# Side-chain replacements in a minibinder against a CerR family protein

The starting design was a three-helix minibinder of 69 residues: NDEFLEKVRAVVNAPDITEDESLSESVKIILKNLLSFPDLIYEFFRLNSVDGNDEDEVEEKVSKFVVYL

Its target was a CerR family C-terminal domain-containing protein from Enterobacterales, possibly a single domain: REPLAPTEAYPLIHRQVIAPMHERLCRLLSAATGIDEHATRLVLHTHALIGEVLSFRVARETIRRQAGWQEIGESEAAQIAAVLSEHIEILVIGLRQRHGA

A model of the two together, with the target as the first chain:
């Protein structure tokens, strides 16, 4: 069984995973803030959040060094999730203030 | 691959945030959905690899894809 080349795989994963998940996150953030889910600003905020979670998953060596961690186990992953949760909360509050005001 | 696509659909079609949702609950729902992103990307590349159990191969493919994004 031969794996797909990047030129074939990348459009497929975008259609099957990236686009629908991105759109789902836009809908959720829209519902939480009242901003139109298709507004460029909301789409960009959604994309930035996705970048944060991906950075913590694939670029682990830098954060391990900067946090002084020997490894990223359950405790460290929980600390990362807590920061992501805080970022989401701050973003929702800030967007509500800007939109609602 | 059909099983994978159903997993993606389950995440995408999960209940939305409602008017009655507290800020705290809204944040939890968004976080859960956000955390699914890397998990589904990794699963896709495990399915699209010669040996899906070769963590180094999968990690390399995901890392290259993320740079592309």

All structures and binding outcomes here were computed, and none came from an assay.

The binder's second helix supplied most of the interface, lying along a hydrophobic surface that included target Ile13, Met21, Leu25, Ile50 and Ile88. The first helix rested against target Gln16, Val17, Pro20 and Met21, and the third reached target Tyr10. Binder Asp16 and Asp39 formed salt bridges with target Arg24 and Arg57, respectively.

## Mutant 1

The binder replacements were leucine 31 to phenylalanine, leucine 35 to aspartate and isoleucine 41 to proline. Leu31 had touched target Leu84 and Ile88, and Ile41 target Ile13, Ile18 and Leu54. The prediction was strongly unfavorable. Phe31 added target Ala81, but Asp35 and Pro41 made no lasting contact, and the binder shifted. Proline may have distorted the main helix.

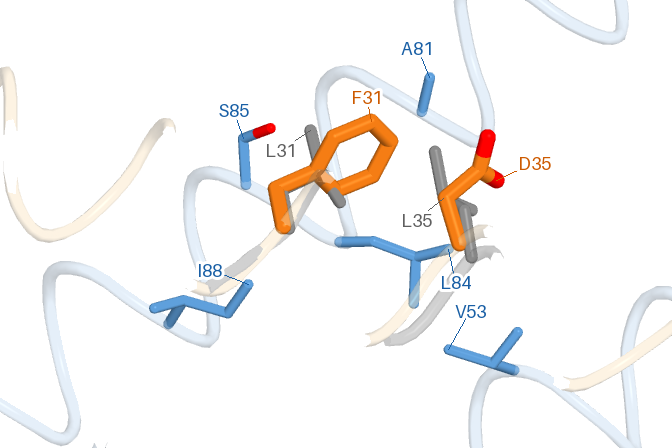
Leucine 31 to phenylalanine and leucine 35 to aspartate, with old side chains gray, new ones orange, and target residues including Leu84 and Ile88 blue. The close-ups each come from a single predicted structure, whose polar contacts are dashed; the description keeps to bonds found in a majority of the models.

## Mutant 2

This mutant changed valine 8 to serine, leucine 34 to tyrosine and valine 62 to phenylalanine. Both valines had been peripheral, whereas Leu34 sat among target Leu25, Leu49, Ile50 and Val53. Binding was modelled for the set, which hurt it greatly. Tyr34 hydrogen-bonded to target Glu52 and the Leu49 backbone but left Leu25, while Phe62 met target Arg57 and Val58. The new bonds perhaps could not compensate for crowding a hydrophobic pocket.

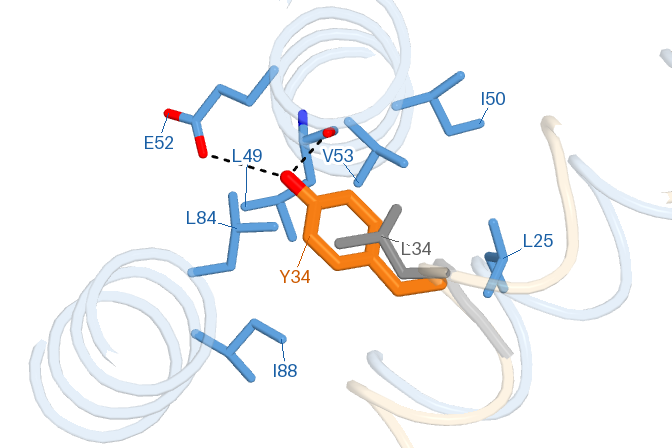
Leucine 34 to tyrosine, with target Leu25, Leu49 and Glu52.

## Mutant 3

Next came leucine 34 to tryptophan, lysine 61 to phenylalanine and tyrosine 68 to proline. Leu34 had filled that pocket, Lys61 had grazed target Pro3, and Tyr68 had touched target Tyr10. The replacements sharply weakened predicted binding. No reliable placement emerged, possibly because tryptophan was too bulky or proline disturbed the third helix.

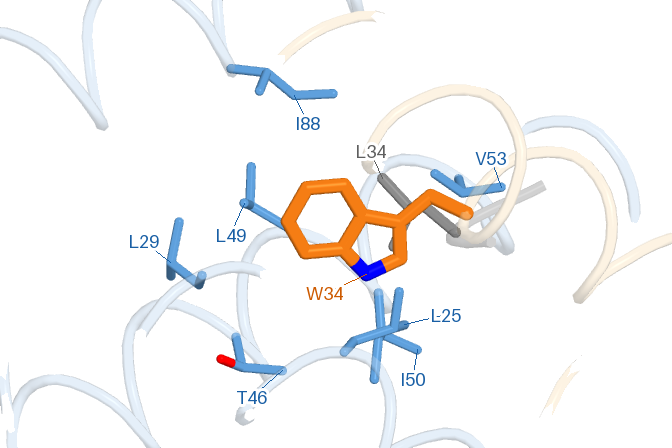
Leucine 34 to tryptophan, with target Leu25, Ile50 and Val53.

## Mutant 4

The replacements were aspartate 16 to glutamine, isoleucine 30 to tryptophan and leucine 34 to methionine. Asp16 had paired with target Arg24, and Ile30, a turn from Leu34, had touched target Leu28, Leu29 and Ile88. The computed effect was very unfavorable. Trp30 and Met34 both found hydrophobic partners, including target Leu25, but Gln16 lost the salt bridge. That loss or crowding may have outweighed the packing.

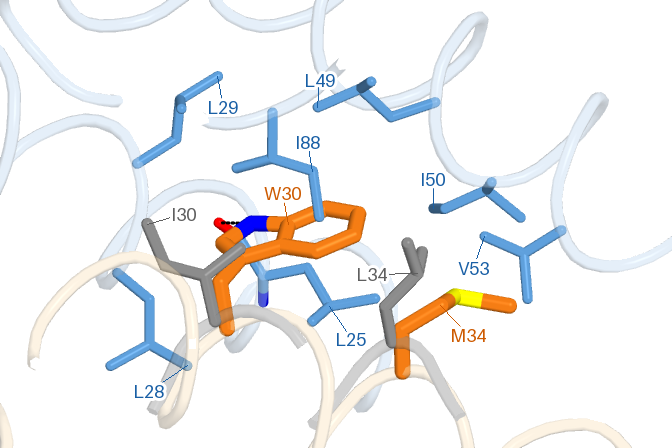
Isoleucine 30 to tryptophan and leucine 34 to methionine, with target Leu25, Leu29 and Ile88.

## Mutant 5

This mutant changed phenylalanine 37 to leucine, proline 38 to serine, serine 49 to alanine and glutamate 59 to asparagine. Phe37 had touched target Ile18, Met21, His22, Leu25 and Ile50, and Pro38 target Val53, Leu54 and Arg57; the others were marginal. Binding was computed for the combination, which helped it, making this the best design so far.

Leu37 kept target Met21 and Ile50, Ser38 hydrogen-bonded to target Arg57, and Asn59 to the target's Val58 backbone. Binder Val11 and Asn33 gained hydrogen bonds to target Arg24. Removing a mid-helix proline may have improved the fit, although no replacement was tested alone.

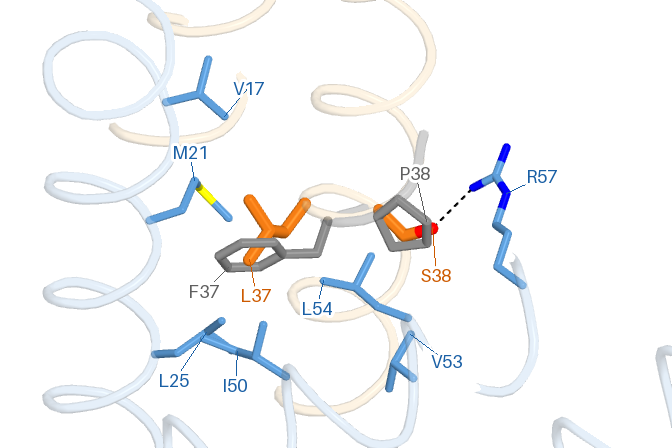
Phenylalanine 37 to leucine and proline 38 to serine, with target Met21, Ile50 and Arg57.

## Mutant 6

Onto mutant 5 went serine 26 to valine, leucine 37 to phenylalanine, aspartate 39 to glutamate and phenylalanine 45 to asparagine. Leu37 had touched target Met21 and Ile50, Asp39 target Arg57, and Phe45 target Tyr10 and Ile13. The set greatly weakened modelled binding. Phe37 regained its former partners and Glu39 kept the salt bridge, but Asn45 disengaged and the binder moved. Losing the ring at 45 plausibly contributed.

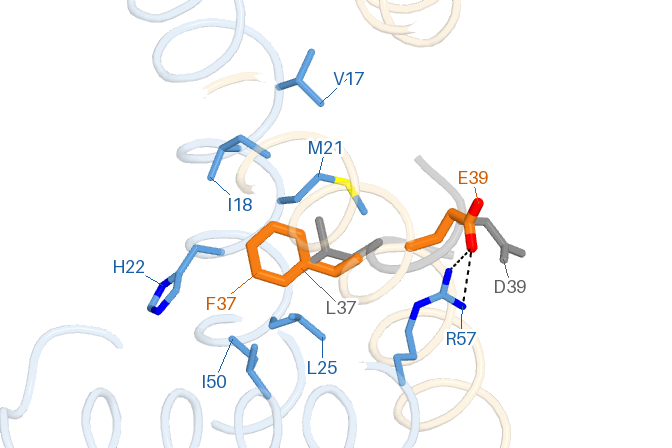
Leucine 37 to phenylalanine and aspartate 39 to glutamate, with target Met21, His22 and Arg57.

## Mutant 7

The replacements were asparagine 33 to tyrosine, phenylalanine 45 to isoleucine, asparagine 48 to glycine and alanine 49 to tryptophan. Asn33 had hydrogen-bonded to target Arg24 and Asn48 to the target's Leu4 backbone, while Phe45 covered target Tyr10 and Ile13. The prediction was highly unfavorable. Tyr33 bonded to the target's Met21 backbone and Trp49 reached target Pro6, but Ile45 and Gly48 came away, probably loosening that end of the helix.

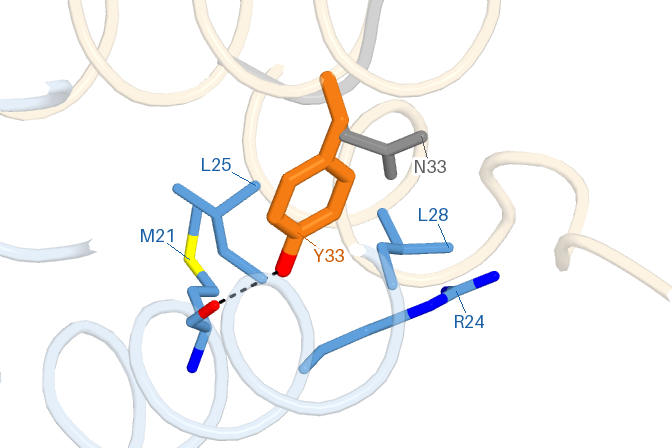
Asparagine 33 to tyrosine, with target Met21 and Arg24.

## Mutant 8

This mutant changed valine 12 to tyrosine, serine 26 to glutamate and phenylalanine 44 to leucine. Val12 had contacted target Pro20, Met21 and Arg24, and Phe44 target Ala9, Leu12 and Ile13. When binding was modelled, the trio hurt it badly. The binder could not be placed confidently, so contacts offered no explanation.

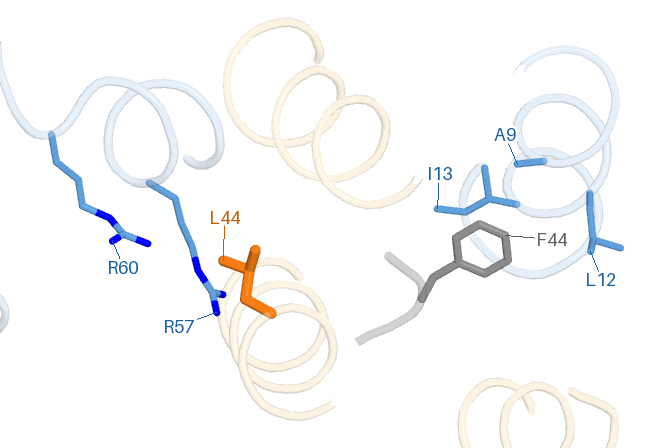
Phenylalanine 44 to leucine, overlaid on the earlier design's pose, with target Ala9, Leu12 and Ile13.

## Mutant 9

Next came valine 8 to threonine, alanine 14 to glutamate, tyrosine 42 to asparagine and phenylalanine 65 to isoleucine. Tyr42 had touched target Arg57 and Val58, and Phe65 target Tyr10, Ile13 and Ile18. Together they markedly weakened predicted binding. Glu14 gained a salt bridge to target Arg24, but Asn42 lost target Val58, and Ile65 lost target Ile13 and a backbone hydrogen bond to Tyr10. The aromatic rings probably mattered more than the added charge pair.

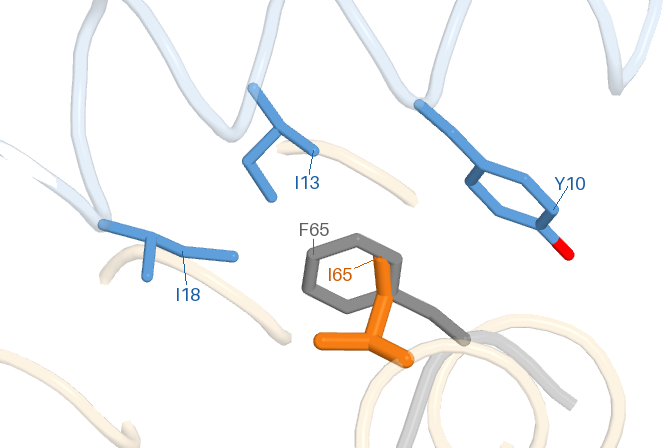
Phenylalanine 65 to isoleucine, with target Tyr10, Ile13 and Ile18.

## Mutant 10

The replacements were asparagine 48 to valine, serine 63 to valine and valine 66 to isoleucine. Asn48 had held target Pro3 and Leu4, Ser63 had brushed target Val58, and Val66 had touched target Leu54. The computed effect was strongly unfavorable. Positions 63 and 66 kept their partners, but Val48 detached, and binder Ser38 lost its bond to target Arg57. Losing the asparagine's hydrogen bond was a likely contributor.

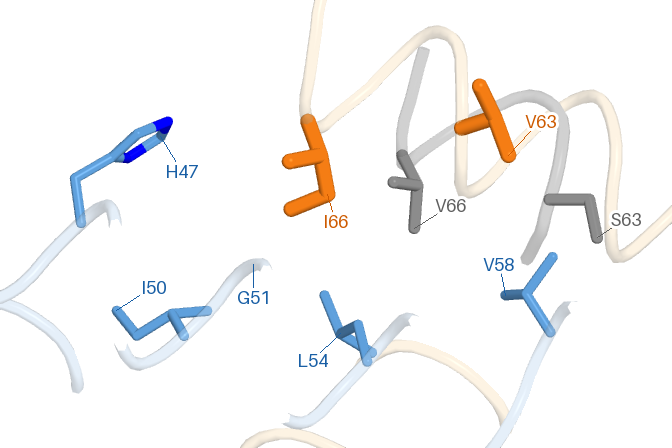
Valine 66 to isoleucine and serine 63 to valine, with target Leu54 and Val58.

## Mutant 11

This mutant changed alanine 14 to serine, valine 50 to phenylalanine and tyrosine 68 to isoleucine. The Ala14 backbone had bonded to target Arg24, Val50 had skimmed target Pro3, and Tyr68 had met target Tyr10. Binding was computed for the set, which hurt it severely. Without a dependable complex, the cause stayed unclear.

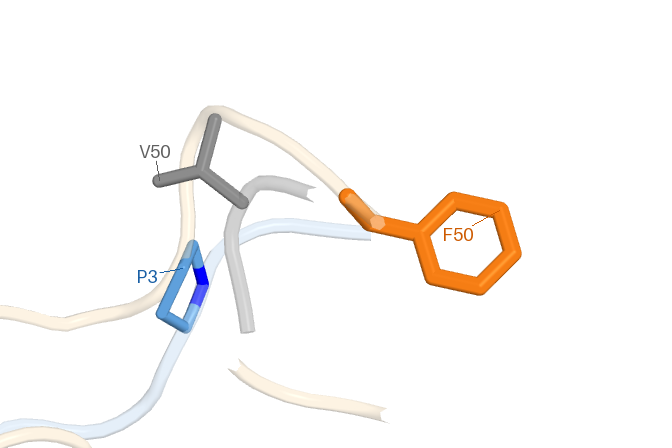
Valine 50 to phenylalanine, overlaid on the earlier design's pose, with target Pro3.

## Mutant 12

Next came isoleucine 30 to serine, leucine 31 to histidine, serine 38 to tyrosine and asparagine 59 to isoleucine. Ile30 and Leu31 had shared target Ile88, while Ser38 and Asn59 hydrogen-bonded to target Arg57 and Val58, respectively. The combination greatly weakened expected binding. Its placement was uncertain; polar side chains at 30 and 31 probably suited the hydrophobic surface poorly.

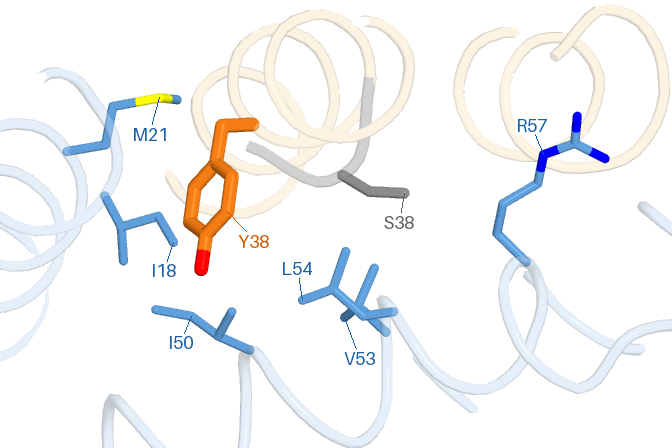
Serine 38 to tyrosine, with target Val53, Leu54 and Arg57.

## Mutant 13

The replacements were valine 12 to leucine, alanine 14 to glycine and tyrosine 42 to phenylalanine. Val12 had touched target Pro20 and Met21, its backbone and Ala14's had bonded to target Arg24, and Tyr42 had covered target Arg57 and Val58. The prediction was favorable, and this succeeded mutant 5 as the best design so far.

Leu12 added packing against target Arg24, while Gly14 and Phe42 preserved the earlier contacts. Binder Pro15 regained a backbone bond to target Arg24, and binder Ile17 returned to target Ala31. A longer side chain and a more flexible loop may together have fitted the arginine better.

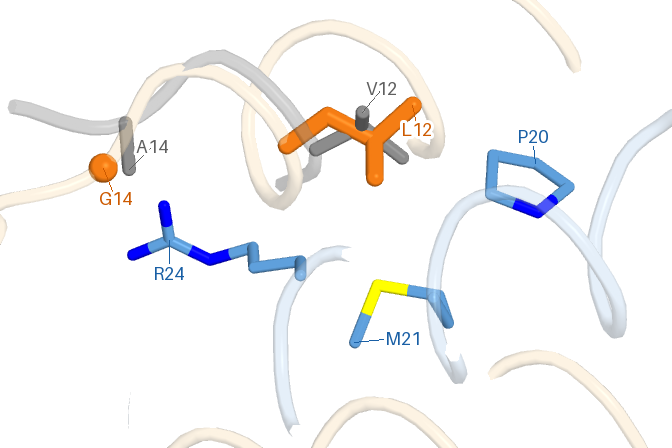
Valine 12 to leucine and alanine 14 to glycine, with target Pro20, Met21 and Arg24.

## Mutant 14

Onto mutant 13 went isoleucine 17 to arginine, asparagine 33 to aspartate and aspartate 39 to serine. Ile17 had touched target Leu28 and Ala31, Asn33 target Arg24 and Leu28, and Asp39 target Arg57. Binding was modelled for these changes, which hurt it substantially. Asp33 formed a salt bridge with target Arg24, but Ser39 gave one up and Arg17 found no stable partner. Those losses, with reduced first-helix packing, probably outweighed the gain.

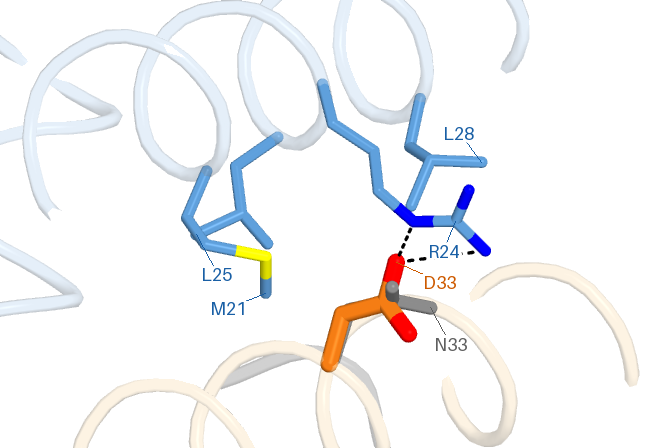
Asparagine 33 to aspartate, with target Arg24, Leu25 and Leu28.

## Mutant 15

This mutant changed leucine 5 to tyrosine, isoleucine 30 to valine, phenylalanine 44 to leucine and lysine 64 to tryptophan. Leu5 had touched target Gln16, Ile30 target Leu29 and Ile88, and Phe44 target Ala9, Leu12 and Ile13. The set sharply weakened computed binding. The binder moved, Leu44 landed on target Leu84, and the other three made no persistent contact. Shrinking two hydrophobic anchors may have unseated the helix.

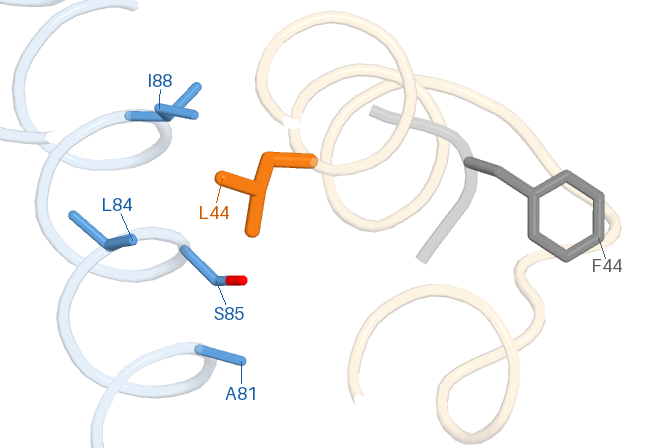
Phenylalanine 44 to leucine, with the old binder overlaid on the new pose near target Leu84 and Ile88.

## Mutant 16

The replacements were valine 11 to tryptophan, isoleucine 30 to valine, isoleucine 41 to leucine and asparagine 48 to leucine. Their respective target partners had included Met21, Leu29, Ile13 and Leu4. The predicted effect was very unfavorable. Trp11 reached target Leu25, but Val30 kept only target Ile88, Leu41 kept only target Leu54, and Leu48 disengaged. Hydrophobicity apparently could not substitute for matching shape and a hydrogen bond.

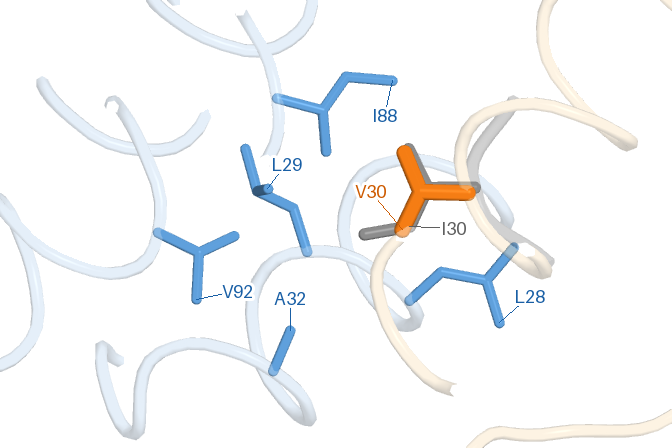
Isoleucine 30 to valine, with target Leu29 and Ile88.

## The best design

Mutant 13 was best overall, with a confidently modelled interface and far better predicted binding than the start. It carried Leu37, Ser38, Ala49 and Asn59 from mutant 5, plus Leu12, Gly14 and Phe42.

Its sequence was: NDEFLEKVRAVLNGPDITEDESLSESVKIILKNLLSLSDLIFEFFRLNAVDGNDEDEVNEKVSKFVVYL

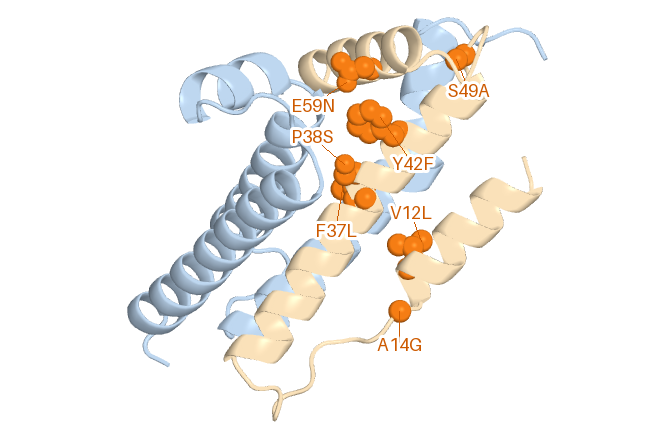
The whole final complex, with the target pale blue, the binder pale orange and side chains differing from the start as orange spheres.

## What this target wants

Because replacements came in groups, preferences at single positions remained inferences. The predictions favored a hydrophobic stripe along the binder's second helix: aliphatic Ile30, Leu31, Leu34, Leu37 and Ile41, followed by aromatic rings at 42, 44 and 45. Binder Phe65 and Tyr68 extended that surface over target Tyr10.

They also favored specific polar partners around the stripe. Target Arg24 was held by binder Asp16, Asn33 and the backbone around Leu12 and Gly14. Target Arg57 paired with binder Ser38 and Asp39, and the target's Leu4 backbone with binder Asn48.

The predictions argued against proline within the binder's main helix, polar residues on its hydrophobic face, smaller side chains in place of the rings at 42, 44, 45, 65 and 68, and replacing Ile30, Leu34 or Asn48. They favored keeping these anchors over trading them for an extra salt bridge or a bulkier side chain elsewhere.